Nanobody variants against alkyl hydroperoxide reductase E

Target, alkyl hydroperoxide reductase E from Actinomycetes: MTSPQGEAAGLEIGSAAPDFELPNQFGEPVRLSSLQGSPVVIVFYPFAFSRICTGELAEIRDRWDVFAASGARVLAVSVDSKFALRAFAEAERYDFPLLADFWPHGEVAKRYGIFDESSGMARRGTFILDREGIVRFRVINPAGEARDLGLYSSALAEIG

Starting nanobody (VHH): EVQLVESGGGLVQPGGSLRLSCAASGFTFSIFIMSWVRQAPGKGLEWIGRIWGKGSTRYNPSLQSLVTISRDNSKNTLYLQMNSLRAEDTATYYCARQGDLGGKLAYWGQGTTVTVSS

In silico complex, binder last:
Amino acid sequence: MTSPQGEAAGLEIGSAAPDFELPNQFGEPVRLSSLQGSPVVIVFYPFAFSRICTGELAEIRDRWDVFAASGARVLAVSVDSKFALRAFAEAERYDFPLLADFWPHGEVAKRYGIFDESSGMARRGTFILDREGIVRFRVINPAGEARDLGLYSSALAEIG
Amino acid sequence: EVQLVESGGGLVQPGGSLRLSCAASGFTFSIFIMSWVRQAPGKGLEWIGRIWGKGSTRYNPSLQSLVTISRDNSKNTLYLQMNSLRAEDTATYYCARQGDLGGKLAYWGQGTTVTVSS
């Protein structure tokens, strides 16, 4: 697995994922550490409504069987406000959490090493955590390149 | 406190129609995804469908032709319209609001019972 920014990915496989608490699209707080006991797929993406982000999240919505088999939780994270995220989820009928890493701006993306300072948004990075919150998979794609959901399926199967 | 109270259940003949209501309070009803779920006697829970704040819906494909979910955000009320009812539609019907993690339903009403029998 390669990162376009090298140390920008920050988190090595086998390390504990940094904890965070972010509001979802309804304004309710979601704390990562409260999800221990389930695998967690954290999907960082640049902005709501962009073509590639919309397609990636639609694939997650339409292939939920990939996540259901392991009882995985999905958290989609961008720098948008909860209001933009709610409009996005309503337009696309997403029912998984869209978390607002809005203020401090991109702070969680920075902790995960995938915040792009030049554009002010998260890179296309996915981290998959085991039931103890340990990173077992990561992928970071260039801005123009959608992530492959088949890699998530394989990683979740290995976690068990 | 989130509260959900279902009503409108009862005895109905096969082929009949019924509309269930769910009165919601304790949260900003108009923005949350709401769901209907049912449980037939001796069976597991069966998801019926869900409705987003602005009225978009998704249904269990096996029930899609029999049910319509709607909401009146001005009255904080969720509805389930059921048509062409069959004996196998006998169940307790629950309205529910999803929790903060999506997918999972965290807040449930007490249920209302529908019996389809001649």

The site spans helices, strands and loops of the target. It offers nonpolar surface at F26, V30, L35, W64, Y94 and F96, interspersed with the acids E28, E90 and D95 and the arginines R61, R73, R86 and R93. Numbering runs sequentially along each chain and follows no antibody scheme. All structures and binding outcomes here are computed predictions, not measurements.

In the starting model, the binder's CDR1 residues I31, F32 and I33 gather around target F26. In CDR2, R50 pairs with target D95, and W52 lies against target E90, R93 and Y94. In CDR3, R97 pairs with target E28, and L101 rests on target V30 and L35. Each variant is built on and compared with the reference, meaning the best design so far, which at first is the starting nanobody.

Variant 1. W52L and K54Y in CDR2 are combined with K104W in CDR3, and the modelled interface deteriorates sharply. In the reference, W52 packs against target E90, R93 and Y94 and hydrogen bonds to the Y94 backbone, K54 leans on target E90, and K104 sits near the like charge of target R73. The variant cannot be placed reliably on the target, so its contacts are unknown. Leucine lacks the broad ring and side-chain donor of tryptophan, a plausible cost, but the three edits cannot be separated.

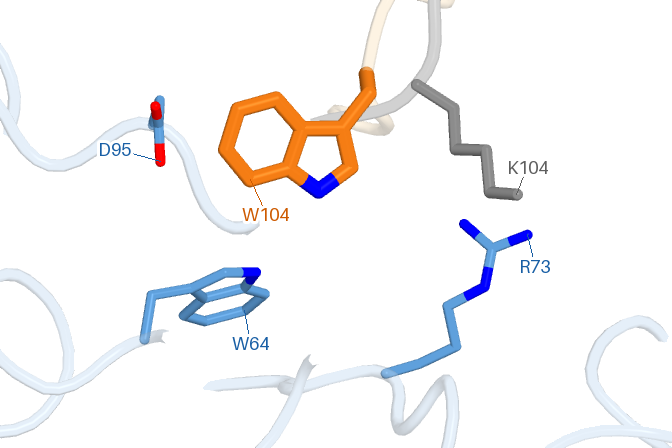
K104W near target W64, R73 and D95, with the variant laid onto the reference pose, the old side chain in gray, the new one in orange and target residues in blue. Each close-up shows one of several predicted models, with close polar atoms joined by dashes; the text counts only contacts that most of the models share.

Variant 2. K54R on its own is expected to reduce affinity greatly. The lysine lies against target E90, and with arginine in its place the prediction settles on no dependable binding pose. Arginine keeps the positive charge and would ordinarily suit a neighbouring glutamate, so the contacts do not explain this result.

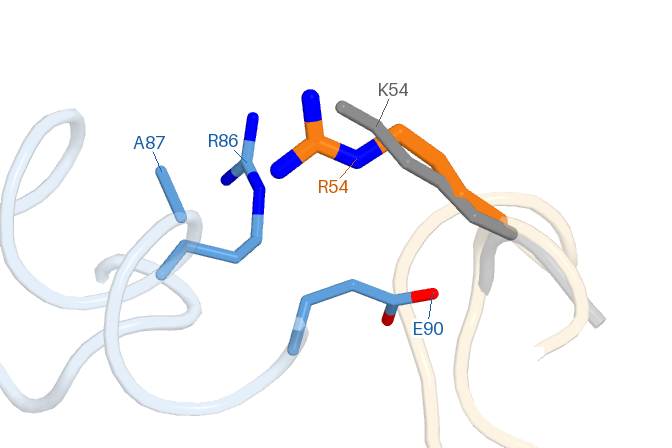
K54R beside target R86, A87 and E90.

Variant 3. With T57F in CDR2, the modelled interface is essentially unchanged. The threonine only grazes target R93, whereas the phenylalanine variant makes a backbone hydrogen bond to it. Such a bond needs no aromatic ring, and the new ring appears to find no packing partner. The starting design remains the reference.

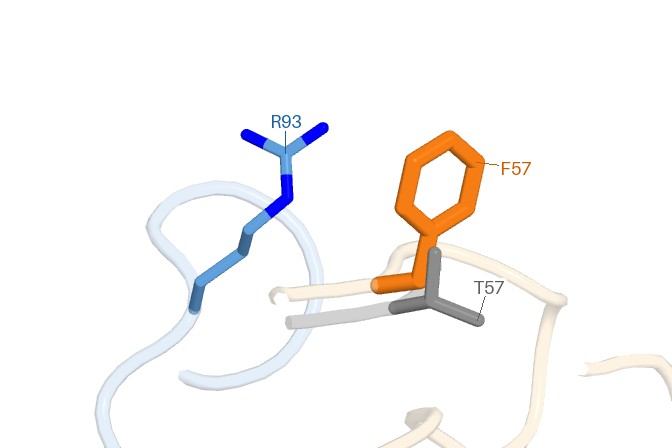
T57F beside target R93.

Variant 4. F32M, G53R and R97Y alter all three CDRs, and a large reduction in affinity is expected. In the reference, F32 rests on target F26 and E28, G53 brushes target E90, and R97 forms a salt bridge with target E28. No trustworthy pose emerges for the variant. Losing an aromatic ring, crowding a glycine position and removing a charge pair could each contribute.

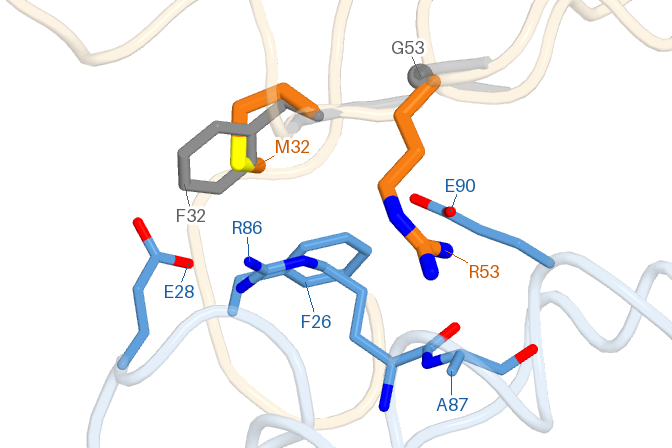
G53R and F32M, with the variant laid onto the reference pose, near target F26, E28, R86, A87 and E90.

Variant 5. K54R is combined with D100A and K104E in CDR3, and the modelled interface improves greatly. Where K104 places a positive charge near target R73, E104 forms a salt bridge with it. A100 gives up contact with target V30 but keeps the backbone hydrogen bond to target N24 and the packing against target E28, now without holding one acid beside another. R54 still lies on target E90 and adds a salt bridge to it. Since K54R alone fares badly, relief of the two like-charge pairings in CDR3 is the likelier explanation, although neither edit there is isolated. All three edits carry forward into the new reference.

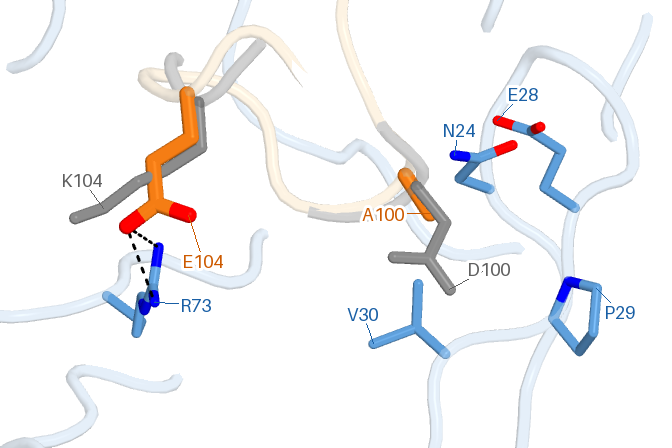
D100A and K104E with target N24, E28, P29, V30 and R73.

Variant 6. G102Y in CDR3 leaves predicted affinity about where it is. The glycine makes only glancing contact with target R73, D95, F96 and P97, while the tyrosine settles against target W64, D95 and F96, and binder W52 gains contact with D95 too. However, binder E104 loses its salt bridge to target R73, and binder A100 comes away from target E28. The gains and losses may cancel, and the edit is not kept.

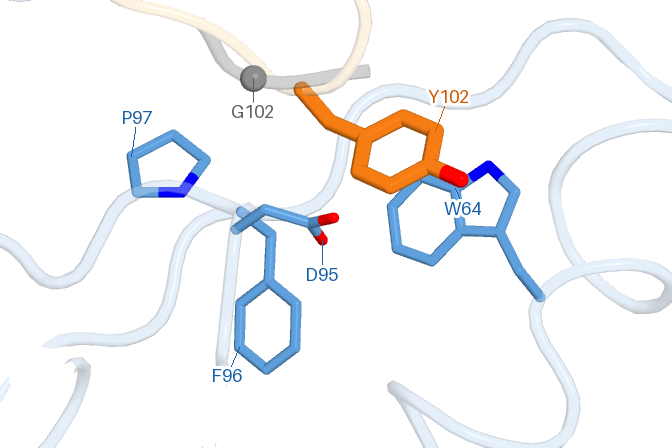
G102Y with target W64, D95, F96 and P97.

Variant 7. Under I31G, R54L and E104D, the modelled interface deteriorates markedly. I31 packs against target F26 and R86, which glycine hardly reaches. L54 stays on target E90, with a backbone hydrogen bond in place of the salt bridge, and D104 still pairs with target R73. Binder W52 also loses its packing on target Y94. Stripping nonpolar cover from target F26 is a reasonable suspect, but the other edits may share the cost.

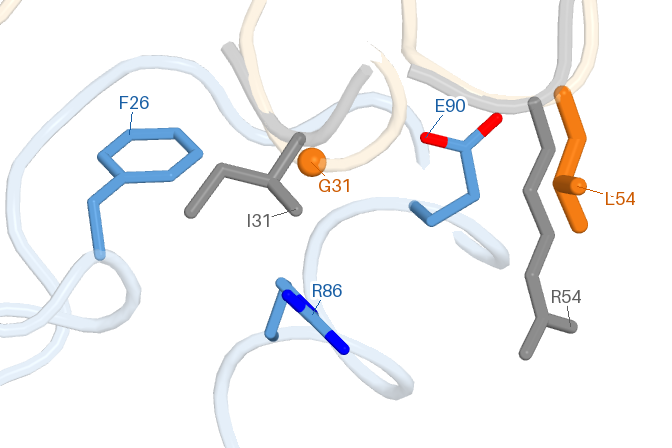
I31G and R54L with target F26, R86 and E90.

Variant 8. R54A makes no appreciable difference to expected affinity. The salt bridge to target E90 disappears, but alanine still touches that residue and makes a backbone hydrogen bond to it, and binder G53 and S56 add hydrogen bonds to the same glutamate. A positive charge at position 54 therefore seems dispensable, perhaps because the loop can satisfy E90 in other ways. The reference keeps R54.

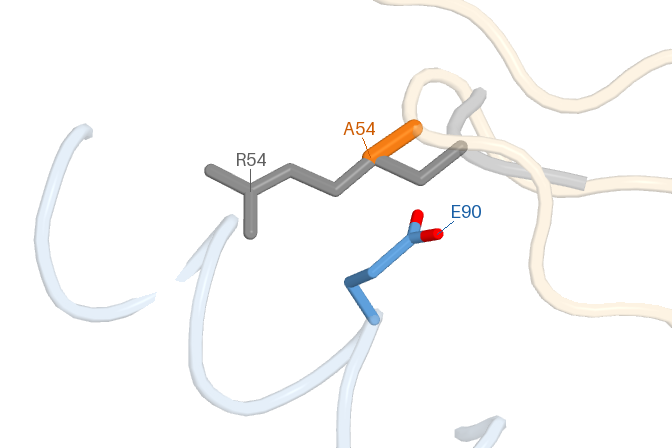
R54A beside target E90.

Variant 9. Together, I31E, G103A and E104D are expected to reduce affinity substantially. E31 gains a salt bridge with target R86 but loses the isoleucine's contact with target F26. A103 only skims target W64 and D95, little more than the glycine's light touch on D95. D104 retains the bridge to target R73, and binder A100 loses its packing on target E28. As in variant 7, the result suggests that covering F26 matters. Both variants also carry E104D, however, so a penalty from the shorter acid cannot be excluded.

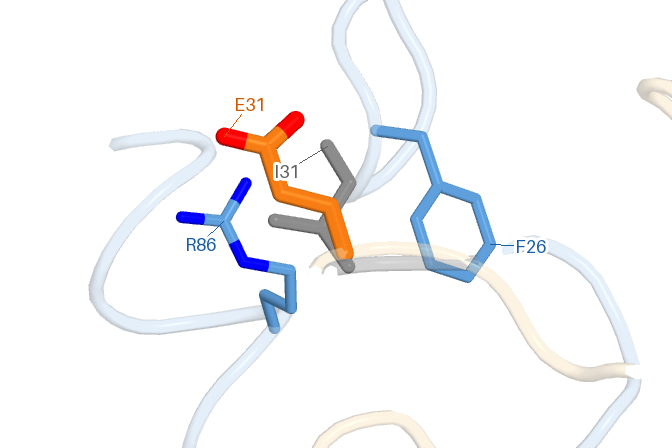
I31E with target F26 and R86.

Variant 10. After Q98H in CDR3, the modelled interface holds level. The glutamine hydrogen bonds to the backbone of target D95, while the histidine has no persistent contact with the target. That bond apparently contributes little on balance, as often happens when a polar group could bond to water instead. Q98 stays.

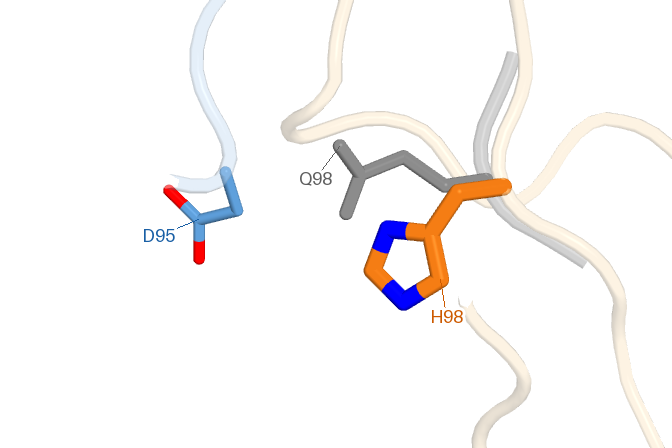
Q98H beside target D95.

Variant 11. R58N in CDR2, with Q98Y and A100L in CDR3, brings a severe deterioration of the modelled interface. N58 removes a positive charge near target R61 but makes no lasting contact. Y98 loses the hydrogen bond to the target D95 backbone and scarcely meets that residue, and L100 stays against target E28 but loses the backbone bond to target N24. Binder W52, S56 and L101 also lose their packing on target Y94, R93 and V30, respectively. Such scattered losses suggest that the larger CDR3 side chains shift the whole binder, though no single edit can be blamed.

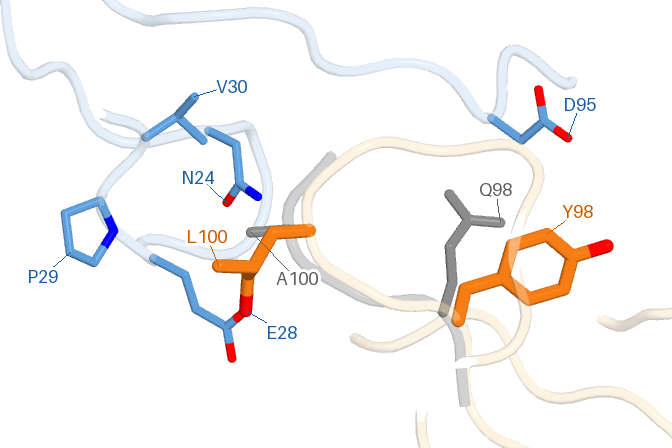
A100L and Q98Y with target N24, E28, P29, V30 and D95.

Variant 12. R50K in CDR2 is expected to enhance affinity. The arginine both packs against target D95 and forms a salt bridge with it, and the lysine keeps only the bridge. No new contact accounts for the gain. One possibility is that the slimmer lysine supplies the charge with less crowding around D95, which binder I33 and Q98 also approach. R50K joins the reference.

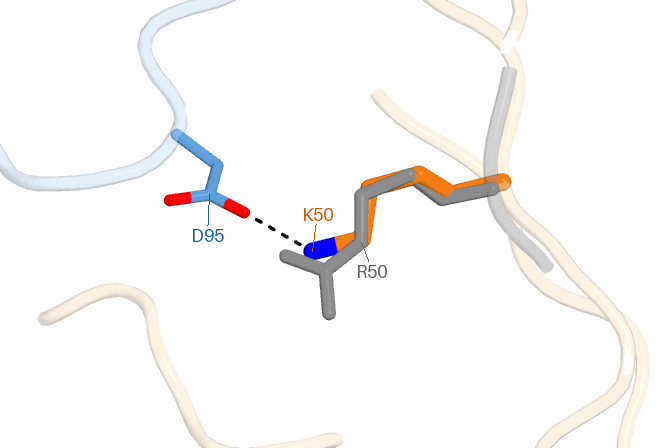
R50K beside target D95.

Variant 13. With G53K in CDR2, the modelled interface deteriorates. The glycine is in faint contact with target E90. The lysine makes a backbone hydrogen bond to that residue, but its charge lands near target R86, and binder W52, S56 and A100 lose their packing on target Y94, R93 and E28, respectively. Repulsion, added bulk or both may be responsible, which would also fit the G53R edit in variant 4.

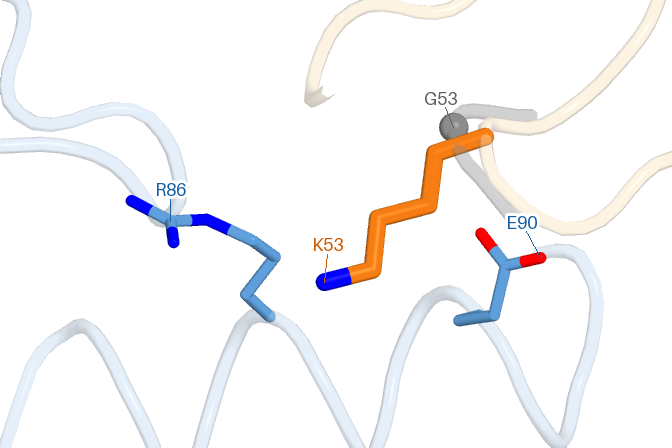
G53K with target R86 and E90.

Variant 14. I31R in CDR1 is expected to reduce affinity. The arginine still lies along target R86, but it sets a like charge beside it and no longer covers target F26. Glycine, glutamate and arginine at this position all give up packing on F26, and all appear in poorer variants. This single edit is the most direct evidence that a nonpolar side chain suits position 31.

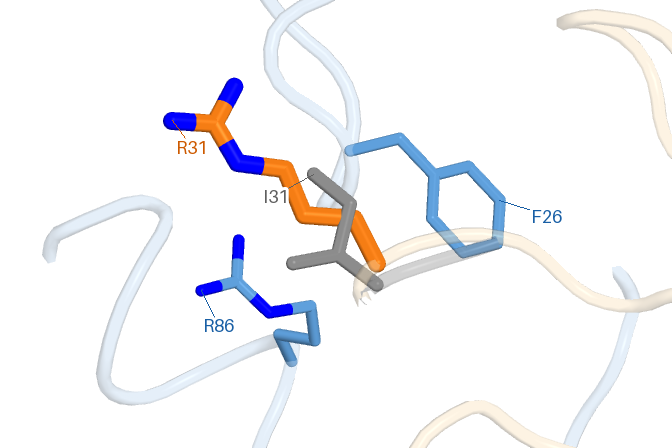
I31R with target F26 and R86.

Variant 15. G103P in CDR3 improves the modelled interface. In the current reference the glycine has no stable contact with the target. Proline sets its ring against target W64 and D95, and binder L101 gains packing on target R73. The compact nonpolar ring suits a tryptophan surface, and its restricted backbone may also hold the loop in a useful shape. Unlike G102Y, it reaches this patch without displacing other contacts. G103P is carried forward.

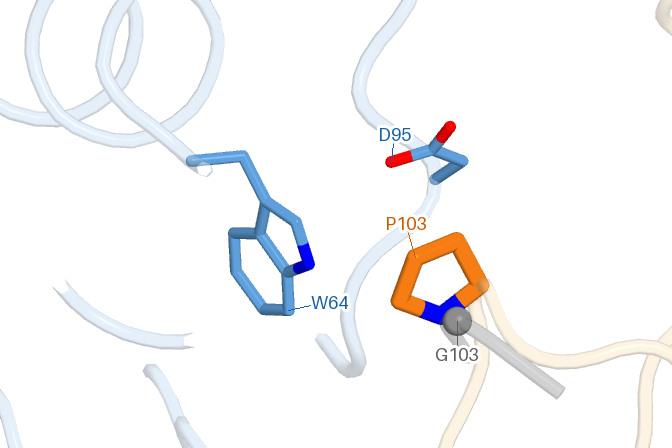
G103P with target W64 and D95.

Variant 16. When Q98Y is made alone, the modelled interface deteriorates. The tyrosine trades the glutamine's hydrogen bond to the target D95 backbone for packing on that residue, and binder P103 gains contact with target F96. Histidine loses the same bond without penalty in variant 10, albeit on an earlier reference, so the bond alone is an unlikely explanation. The larger ring may fit poorly beside the aspartate, which would agree with variant 11, but the contacts do not settle the matter.

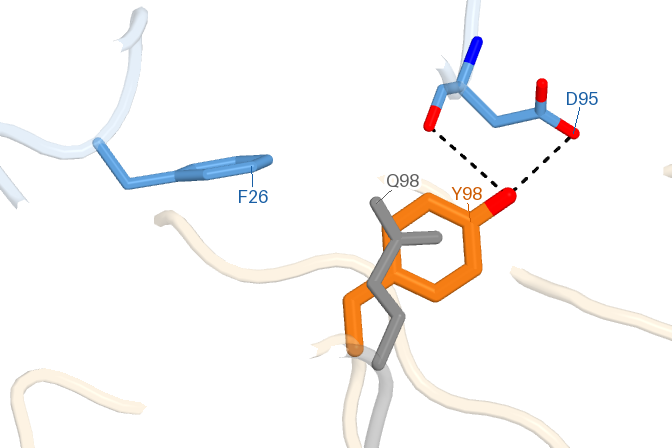
Q98Y with target F26 and D95.

The best design overall is variant 15, which carries R50K, K54R, D100A, G103P and K104E. Its modelled interface is greatly improved over the start and is predicted with confidence. In this model, binder R54 rests on target E90 without the earlier salt bridge.

Final nanobody: EVQLVESGGGLVQPGGSLRLSCAASGFTFSIFIMSWVRQAPGKGLEWIGKIWGRGSTRYNPSLQSLVTISRDNSKNTLYLQMNSLRAEDTATYYCARQGALGPELAYWGQGTTVTVSS

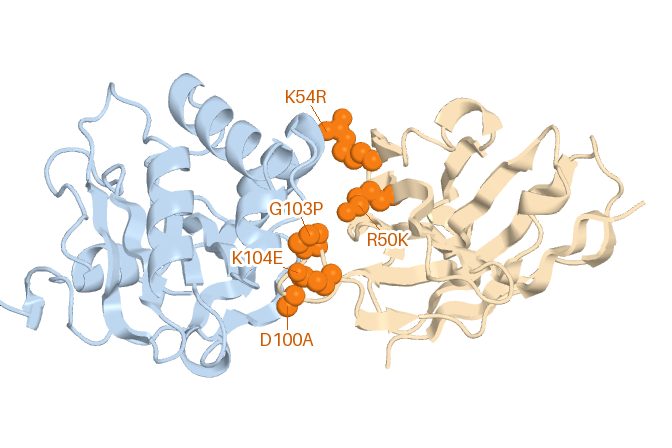
The whole final complex, with the target in pale blue, the binder in pale orange and the side chains that differ from the start as orange spheres.

Against this target, the predictions favor a binder that covers the nonpolar patches and complements the charges between them. Binder I31, F32 and I33 surround target F26, the aromatic W52 lies across target E90, R93 and Y94, L101 covers target V30 and L35, and P103 meets target W64. Single edits support isoleucine at 31 and proline at 103, while the case for the others rests mainly on their contacts. For charge, the predictions favor lysine over arginine at binder position 50, facing target D95, and the best design retains R97 opposite target E28. They also favor glutamate at 104, facing target R73, together with a small neutral residue at 100, beside target N24 and E28.

The predictions disfavor charged residues or glycine at binder position 31, a long positive side chain at 53 near target R86, and tyrosine at 98. Bulk at 100 and aspartate at 104 are suspect, though both appear only alongside other edits. Alanine at 54, phenylalanine at 57, histidine at 98 and tyrosine at 102 are tolerated without benefit. Overall, the models favor compact, charge-matched side chains that preserve the surrounding packing over an extra hydrogen bond or salt bridge gained at its expense.